Refining a nanobody against a bacterial thioredoxin domain-containing protein

The target was a bacterial thioredoxin domain-containing protein: MANTPSNMLPLGTKAPFFELPNPSQNNEIQSLEELKGEKGTLVVFMCNHCPFVLHIIDKLTELYEDYNEKGIEFIAINANDVEKYPADAPEKMIEFQIDRRFDFPYLYDESQAVAKAYDAACTPDFYFFDEKLDLIYRGQMDDSRPGNTKEITGEDLIIAFENLLAGEPQEESQRPSLGCNIKWK

The starting binder, a nanobody numbered sequentially along its chain, was: QWQLVESGGGLVQAGGSLRLSCTASGRPISKYVMGWYRQTAGNEREWVAFILRRGLTNYADSVKGRFTISRDNAKNTVYLQMNSLKPEDTAVYYCARVRFRDVYTGEGAYWGQGTPVTVSS

Backbone model:
Amino acid sequence: MANTPSNMLPLGTKAPFFELPNPSQNNEIQSLEELKGEKGTLVVFMCNHCPFVLHIIDKLTELYEDYNEKGIEFIAINANDVEKYPADAPEKMIEFQIDRRFDFPYLYDESQAVAKAYDAACTPDFYFFDEKLDLIYRGQMDDSRPGNTKEITGEDLIIAFENLLAGEPQEESQRPSLGCNIKWK
Amino acid sequence: QWQLVESGGGLVQAGGSLRLSCTASGRPISKYVMGWYRQTAGNEREWVAFILRRGLTNYADSVKGRFTISRDNAKNTVYLQMNSLKPEDTAVYYCARVRFRDVYTGEGAYWGQGTPVTVSS
């Protein structure tokens, strides 16, 4: 399994639209417009079994609890090919959400069209938008990786969130996320 | 200031049903994960069921298939429908607002005062 860096979608890109089923809500179709946060929206591509996702998911959940009250919504999307990777199937997405105790939306991108529109490459792959849905941050959550000794802090995302909430400019230097490649059909 | 008030408890024969209600005042439940817990004399409170803000539910193995948690955000109320009751279900039942991370332990939860349920054989 090779480390795949994120593609670093250009800042200022308008969030690509999506309407995707939410397995944990009986596959009801949910849209970006319905789900977006009042102040900001984090879109993350992730899956149920990638070691890089498992490494950070508890911290990501903690950040959600801290920042959702401040008007930042998280929307997770699984785009992996479930025929080759049955551990990513919609019913397994429900189990993962319960086991890891996060309650932000976790949507299923069966066609992979949404992942392609975001130019997503890996899991986890983070895209942070302001209230106008303009991309203001994309890159890693922090420097921590499976197997390195760095603490899981969420630092890069926290800085992006706090700058938005304070009305401050985003950091110019943003570093790519690293993860497992998205499992394309 | 939150207030959670449980109701609907009482005495029921084994095999019977009860519906518990938990009405919140002060803040809307729509923004919170809600849970039902129960406590027998001399024991710690144990988790029974949870319902997420967006409606995902889960249940303790001992009640799965017999109990149903639901919420009515417009009435600021959480329900626990308890069917096929057993003497082992005898306890004081509490509703709570919890963080999902702490749902099974109830750490940091905001509790109601409880409603007693007695299931006779």
């Amino acid at each position: 399994m090779a480390n795949t860096p994120s593609n670093m979608l250009p800042l200022g890109t308008k969030a690509p639209f999506f309407e995707l089923p939410n397995p944990s809500q009986n596959n009801e179709i949910q849209s970006l417009e319905e789900l977006k946060g009042e102040k900001g929206t984090l879109v993350v591509f992730m899956c149920n079994h990638c070691p890089f996702v498992l490494h950070i998911i508890d911290k990501l959940t903690e950040l959600y609890e801290d920042y959702n009250e401040k008007g930042i919504e998280f929307i997770a999307i699984n785009a992996n090919d479930v025929e080759k990777y049955p551990a990513d199937a919609p019913e397994k997405m429900i189990e993962f959400q319960i086991d890891r105790r996060f309650d932000f939306p976790y949507l299923y991108d069966e066609s992979q069209a949404v992942a392609k529109a975001y130019d997503a490459a890996c899991t986890p792959d983070f895209y942070f938008f302001d209230e106008k849905l303009d991309l203001i941050y994309r890159g890693q959550m922090d420097d921590s990786r499976p197997g390195n000794t760095k603490e899981i802090t969420g630092e890069d995302l926290i800085i992006a969130f706090e700058n938005l909430l304070a009305g401050e400019p985003q950091e110019e230097s943003q570093r790519p996320s690293l993860g497992c490649n998205i499992k394309w059909k | 200031q939150w207030q959670l008030v449980e109701s609907g408890g009482g005495l029921v024969q084994a095999g019977g049903s009860l519906r518990l209600s938990c009405t919140a005042s002060g803040r809307p439940i729509s923004k919170y994960v809600m849970g039902w817990y129960r406590q027998t004399a001399g024991n710690e409170r144990e988790w029974v069921a949870f319902i997420l803000r967006r409606g995902l539910t889960n249940y303790a193995d001992s009640v799965k298939g017999r109990f149903t948690i639901s919420r009515d955000n417009a009435k600021n109320t959480v329900y626990l429908q308890m069917n096929s009751l057993k003497p082992e279900d005898t306890a004081v039942y509490y509703c709570a607002r919890v963080r999902f991370r702490d749902v099974y332990t109830g750490e940091g939860a905001y509790w109601g005062q409880g409603t007693p349920v007695t299931v006779s054989s």

All structures and shifts in binding were computational predictions, and none was checked by experiment.

The first round put threonine in place of binder Val33, phenylalanine in place of Arg54 and threonine in place of Arg99. Val33 had grazed target Asp103, and Arg99 had formed a salt bridge with target Glu65. Arg54 had paired with target Glu73 and touched Gln25, Pro105 and the Asp103 backbone. The set was predicted to improve binding and became the incumbent, the design on which further changes were made. Thr33 hydrogen-bonded to target Asp103, Phe54 lay against target Ser24, Gln25, Gln97 and Asp103, and Thr99 rested on target Glu65. The new packing and hydrogen bond may have outweighed the lost salt bridges, though no single change could be credited.

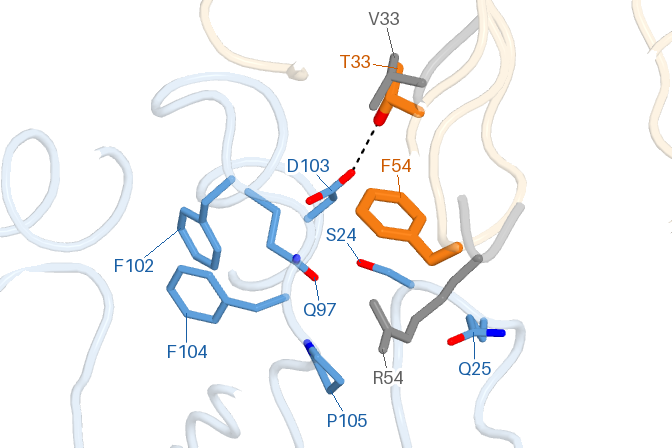
Phenylalanine in place of Arg54 and threonine in place of Val33 near target Gln25 and Asp103, with old side chains gray, new ones orange and target residues blue. Throughout, dashed lines are the polar contacts of just the one model drawn; the text follows the consensus of the predictions, so the two can differ.

The second round tried tyrosine in place of binder Phe54, isoleucine in place of Phe100 and aspartate in place of Tyr104. Phe54 had covered the patch around target Gln25, Phe100 had touched target Ile98, Arg101 and Phe102, and Tyr104 had leaned on target Arg101. These changes were predicted to impair binding severely and were dropped. No reliable pose emerged, so lost aromatic packing was only a possible cause.

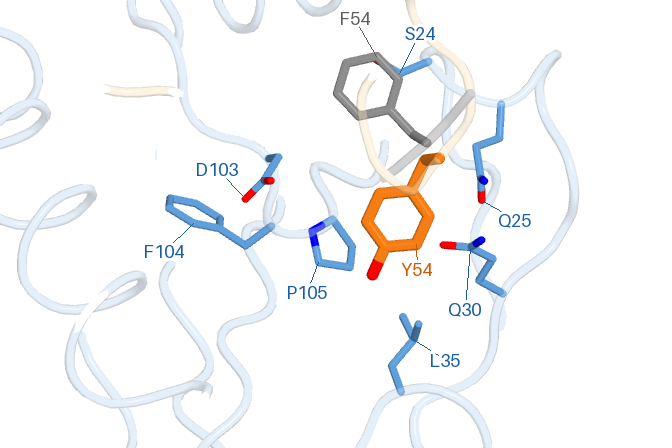
Tyrosine in place of Phe54, near target Ser24, Gln25 and Asp103.

Next came glycine in place of binder Phe54 and tyrosine in place of Phe100, the rings beside target Gln25 and Ile98, respectively. A large impairment of binding was predicted, and the incumbent stayed. The binder could not be placed with confidence. Glycine removes the side chain and loosens the backbone, which may have contributed.

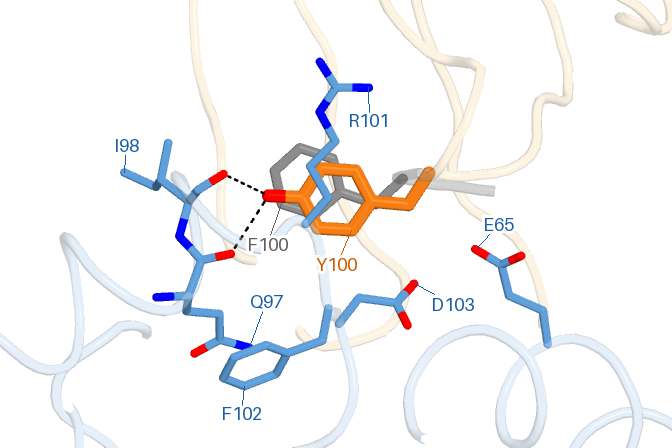
Tyrosine in place of Phe100, near target Ile98, Arg101 and Phe102.

Round four put arginine in place of binder Thr99 and glutamate in place of binder Arg101. Both old residues had touched target Glu65, the arginine through a salt bridge, and the arginine had also reached target Glu62. The pair was predicted to impair binding greatly and was discarded. The pose was uncertain, but a glutamate facing those acidic residues would plausibly be repelled.

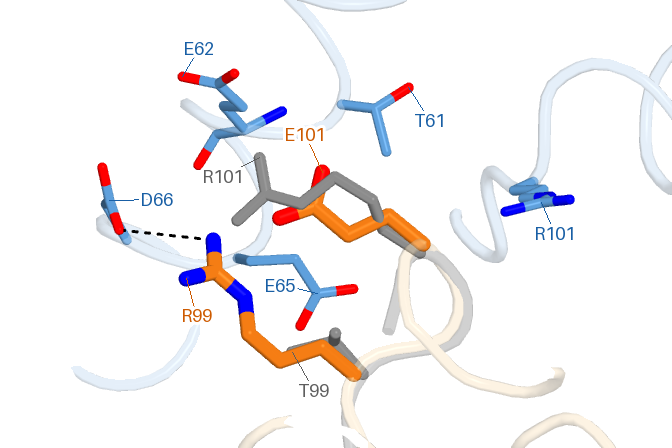
Glutamate in place of binder Arg101 and arginine in place of Thr99, near target Glu62 and Glu65.

In round five, the binder received tyrosine in place of Phe54 and proline in place of Thr99. The ring had spanned target Ser24, Gln25, Gln97 and Asp103, and the threonine had met target Glu65. Binding was predicted to be impaired, so neither change was kept. Tyr54 retained only target Gln25. Pro99 still touched target Glu65, but binder Arg101 lost its salt bridge there. The added hydroxyl may have shifted the ring, or proline may have bent the loop.

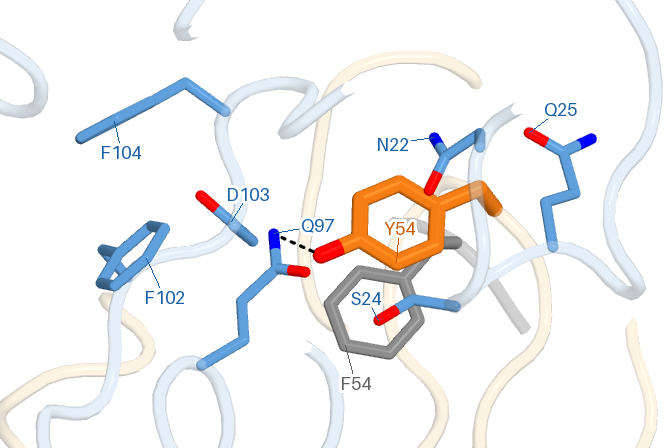
Tyrosine in place of Phe54, near target Ser24, Gln25 and Gln97.

Valine in place of binder Arg101 and histidine in place of Tyr104 followed. The arginine had engaged target Glu62 and Glu65, and the tyrosine target Arg101. Predicted to impair binding sharply, the pair was set aside. Both new residues only skimmed the target, suggesting that the smaller side chains lacked the reach, and valine the charge, to sustain those contacts.

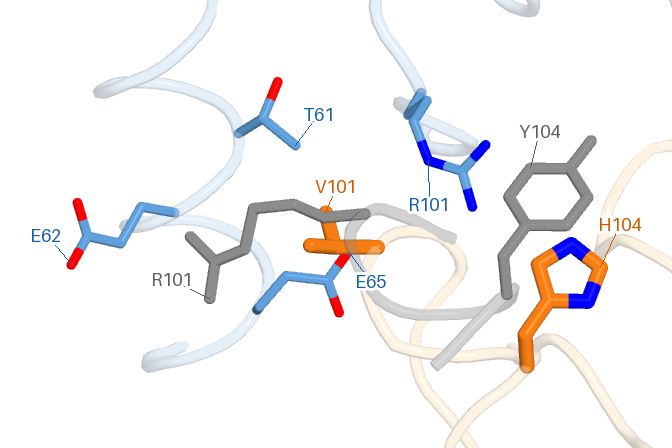
Valine in place of binder Arg101 and histidine in place of Tyr104, near target Glu62, Glu65 and Arg101.

Round seven tested valine in place of binder Thr99 and glutamine in place of Tyr104, which had rested on target Glu65 and Arg101, respectively. The changes were predicted to impair binding, and the incumbent stood. Val99 stayed against target Glu65, but Gln104 found no lasting partner. Losing a ring beside an arginine, or a hydroxyl beside a carboxylate, could have been responsible.

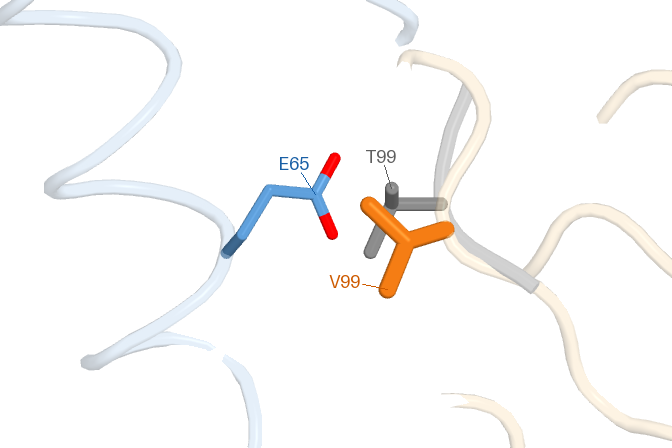
Valine in place of Thr99, beside target Glu65.

Round eight combined serine in place of binder Phe54, histidine in place of Arg101 and glutamate in place of Tyr104. Their target partners had included Gln25, Glu65 and Arg101, respectively. The combination was predicted to impair binding heavily and was rejected. It gave no dependable pose, perhaps because it removed aromatic surface and positive charge together.

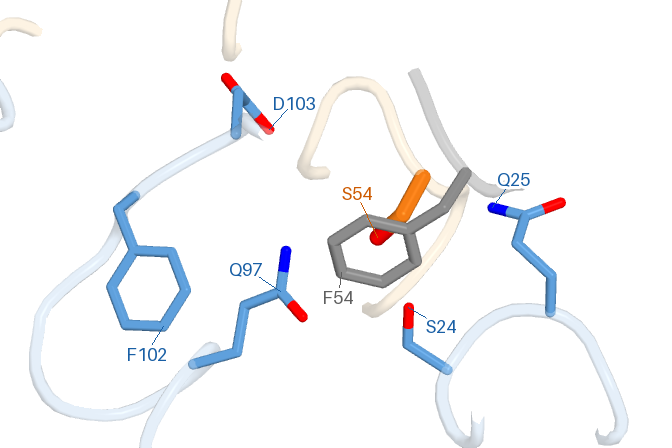
Serine in place of Phe54, near target Ser24, Gln25 and Gln97.

Round nine put lysine in place of binder Arg97, which had formed a salt bridge with target Glu69, and threonine in place of Val98, which had no stable target contact. This pair was predicted to improve binding and entered the incumbent. Lys97 kept the bridge, and Thr98 remained out of contact. Binder Arg53 gained a backbone hydrogen bond to target Asp103, while binder Arg101 reached target Thr61 but lost a backbone hydrogen bond. The loops may have settled differently, but the contacts offered no clear explanation.

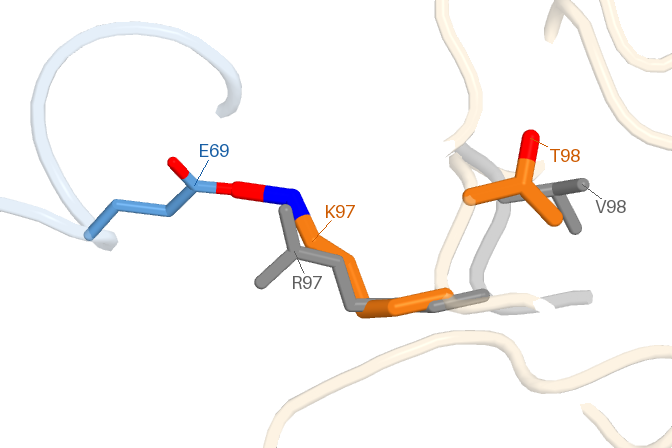
Lysine in place of Arg97 and threonine in place of Val98, with target Glu69.

The tenth round introduced tyrosine in place of binder Phe100 and glycine in place of Ala109. Phe100 had nestled against target Ile98, Arg101, Phe102 and Asp103, whereas Ala109 had no regular partner. The prediction was impaired binding, and the variant was dropped. Tyr100 traded packing against target Ile98 for a hydrogen bond to its backbone, and binder Tyr104 left target Arg101. The polar bond may not have repaid the lost packing.

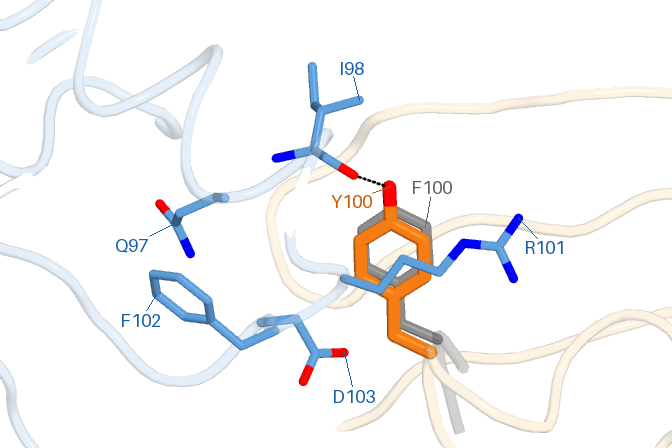
Tyrosine in place of Phe100, near target Ile98, Arg101 and Asp103.

Round eleven put histidine in place of both binder Arg53 and Lys97, and glutamate in place of Tyr104. Arg53 had hydrogen-bonded to target Tyr64 and paired with Glu73, Lys97 had paired with target Glu69, and Tyr104 had touched target Arg101. Binding was predicted to be greatly impaired, leaving the incumbent unchanged. No trustworthy pose was found. Histidine, short and mostly neutral, would probably sustain neither salt bridge.

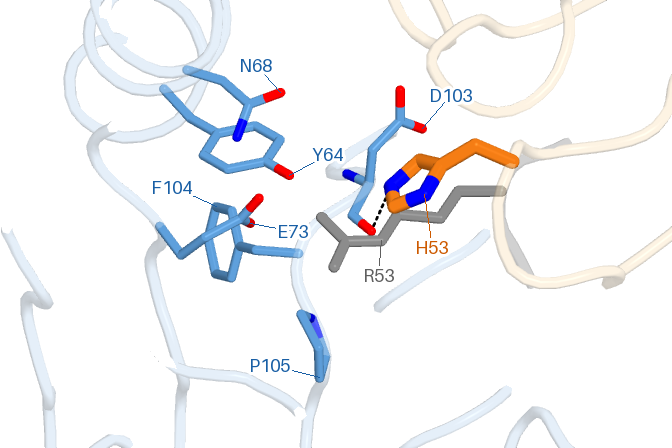
Histidine in place of Arg53, near target Tyr64, Glu73 and Asp103.

Round twelve tried tyrosine in place of binder Arg27 and tryptophan in place of binder Arg101. The former had hydrogen-bonded to the backbone of target Glu69, and the latter had lain along target Thr61, Glu62 and Glu65. The changes were predicted to impair binding severely and were not retained. Tyr27 made no persistent contact, and Trp101 lay against target Asp58 and Thr61 without a salt bridge. Aromatic bulk apparently could not replace the arginines' polar interactions.

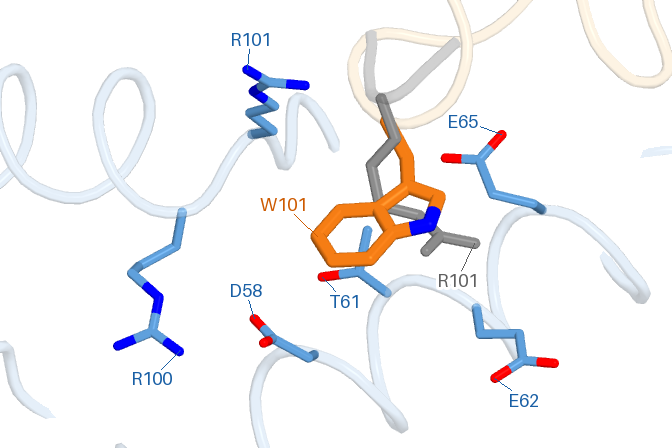
Tryptophan in place of binder Arg101, near target Asp58, Thr61 and Glu65.

Round thirteen brought asparagine in place of binder Asp102, which had sat close to target Glu65, and glycine in place of Ala109, which had lacked a target partner. Together they were predicted to improve binding, and both joined the incumbent. Neither new residue held a target contact. Binder Phe100 gained a backbone hydrogen bond to target Asp103, while binder Arg53 lost its own. Relief of repulsion between like charges was a plausible reason for the gain, although the asparagine was never tested alone.

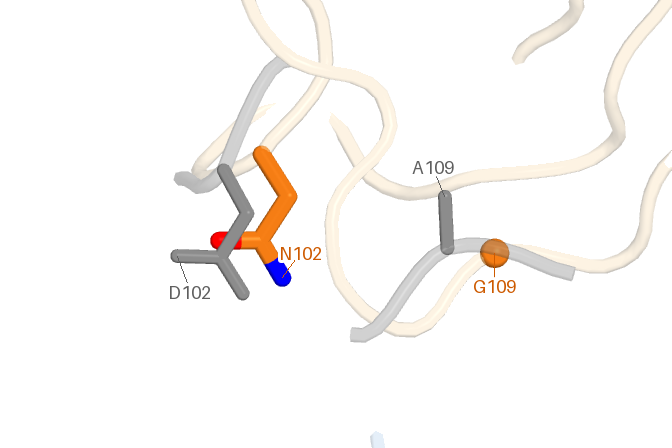
Asparagine in place of Asp102 and glycine in place of Ala109, with no target residue near enough to show.

Round fourteen put valine in place of binder Thr98, which had no lasting contact, and tyrosine in place of Phe100, which had engaged target Ile98, Arg101 and Asp103. This was predicted to impair binding, so the incumbent remained. Tyr100 touched target Arg101, Phe102 and Asp103 but lost Ile98 and the backbone hydrogen bond. As in round ten, the hydroxyl may have disturbed the ring's fit against that isoleucine.

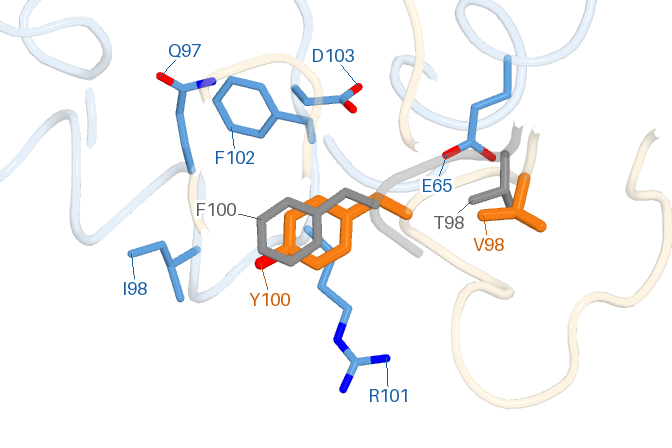
Tyrosine in place of Phe100 and valine in place of Thr98, with target Ile98, Arg101 and Asp103.

Round fifteen paired phenylalanine in place of binder Arg53 with glutamine in place of binder Arg101. These arginines had formed salt bridges with target Glu73 and Glu65, respectively. A steep impairment of binding was predicted, and the pair was discarded. The pose was unresolved, but removing positive charges from opposite an acidic surface was a likely cause.

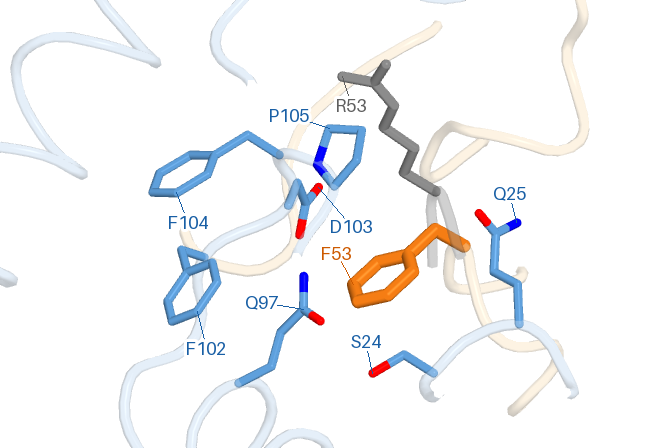
Phenylalanine in place of Arg53, near target Gln25, Asp103 and Pro105.

Round sixteen tested glutamine in place of binder Lys97, the partner of target Glu69, and isoleucine in place of Phe100, which had lain against target Ile98 and Arg101. The changes were predicted to impair binding greatly and were dropped. No credible pose resulted. Glutamine cannot form a salt bridge and branched isoleucine lacks a flat face, so either could have contributed.

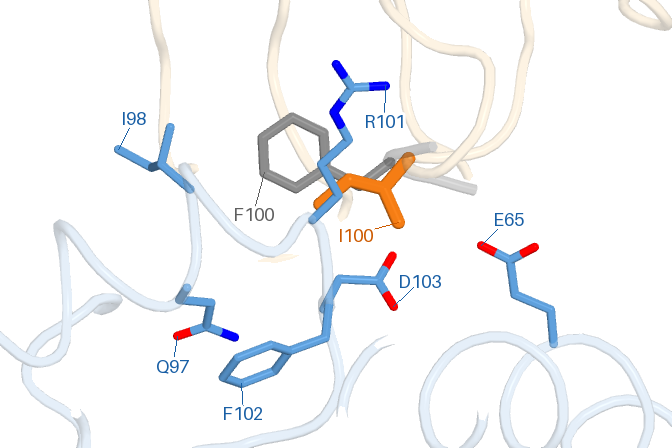
Isoleucine in place of Phe100, near target Ile98, Arg101 and Asp103.

The best design was the incumbent from round thirteen, carrying Thr33, Phe54, Lys97, Thr98, Thr99, Asn102 and Gly109. Its changes were predicted to improve binding greatly over the start, and its interface was modelled with moderate confidence. Its sequence was: QWQLVESGGGLVQAGGSLRLSCTASGRPISKYTMGWYRQTAGNEREWVAFILRFGLTNYADSVKGRFTISRDNAKNTVYLQMNSLKPEDTAVYYCAKTTFRNVYTGEGGYWGQGTPVTVSS

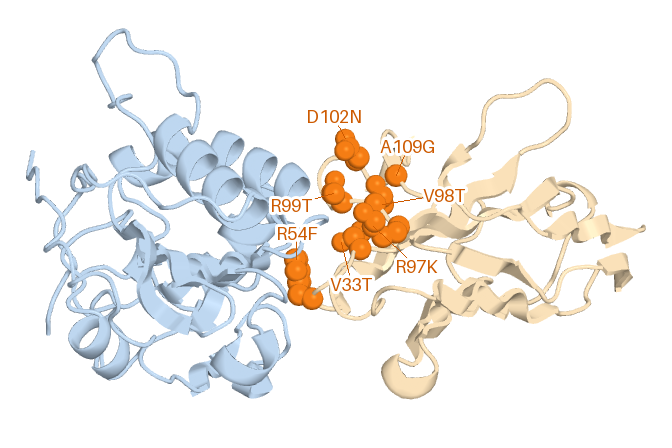
The final complex, with the target pale blue, the binder pale orange and side chains that differ from the start as orange spheres.

The predictions favored a binder that met the target's glutamates with long, positive side chains: Arg53 for target Glu73, Lys97 for target Glu69 and Arg101 for target Glu65, supported by Arg27 at the Glu69 backbone. They also favored phenylalanine at binder position 54, against target Ser24, Gln25 and Gln97, and at position 100, against target Ile98 and Arg101. Small hydroxyl-bearing residues suited binder positions 33 and 99, where threonines hydrogen-bonded to target Asp103 and Glu65.

The predictions disfavored removing those positive charges, placing acidic residues near target Glu65, and exchanging either phenylalanine, even for tyrosine. Every variant lacking binder Tyr104 also fared worse, although that residue was not among the final contacts. Because changes always came in groups, these preferences for individual positions remained inferences.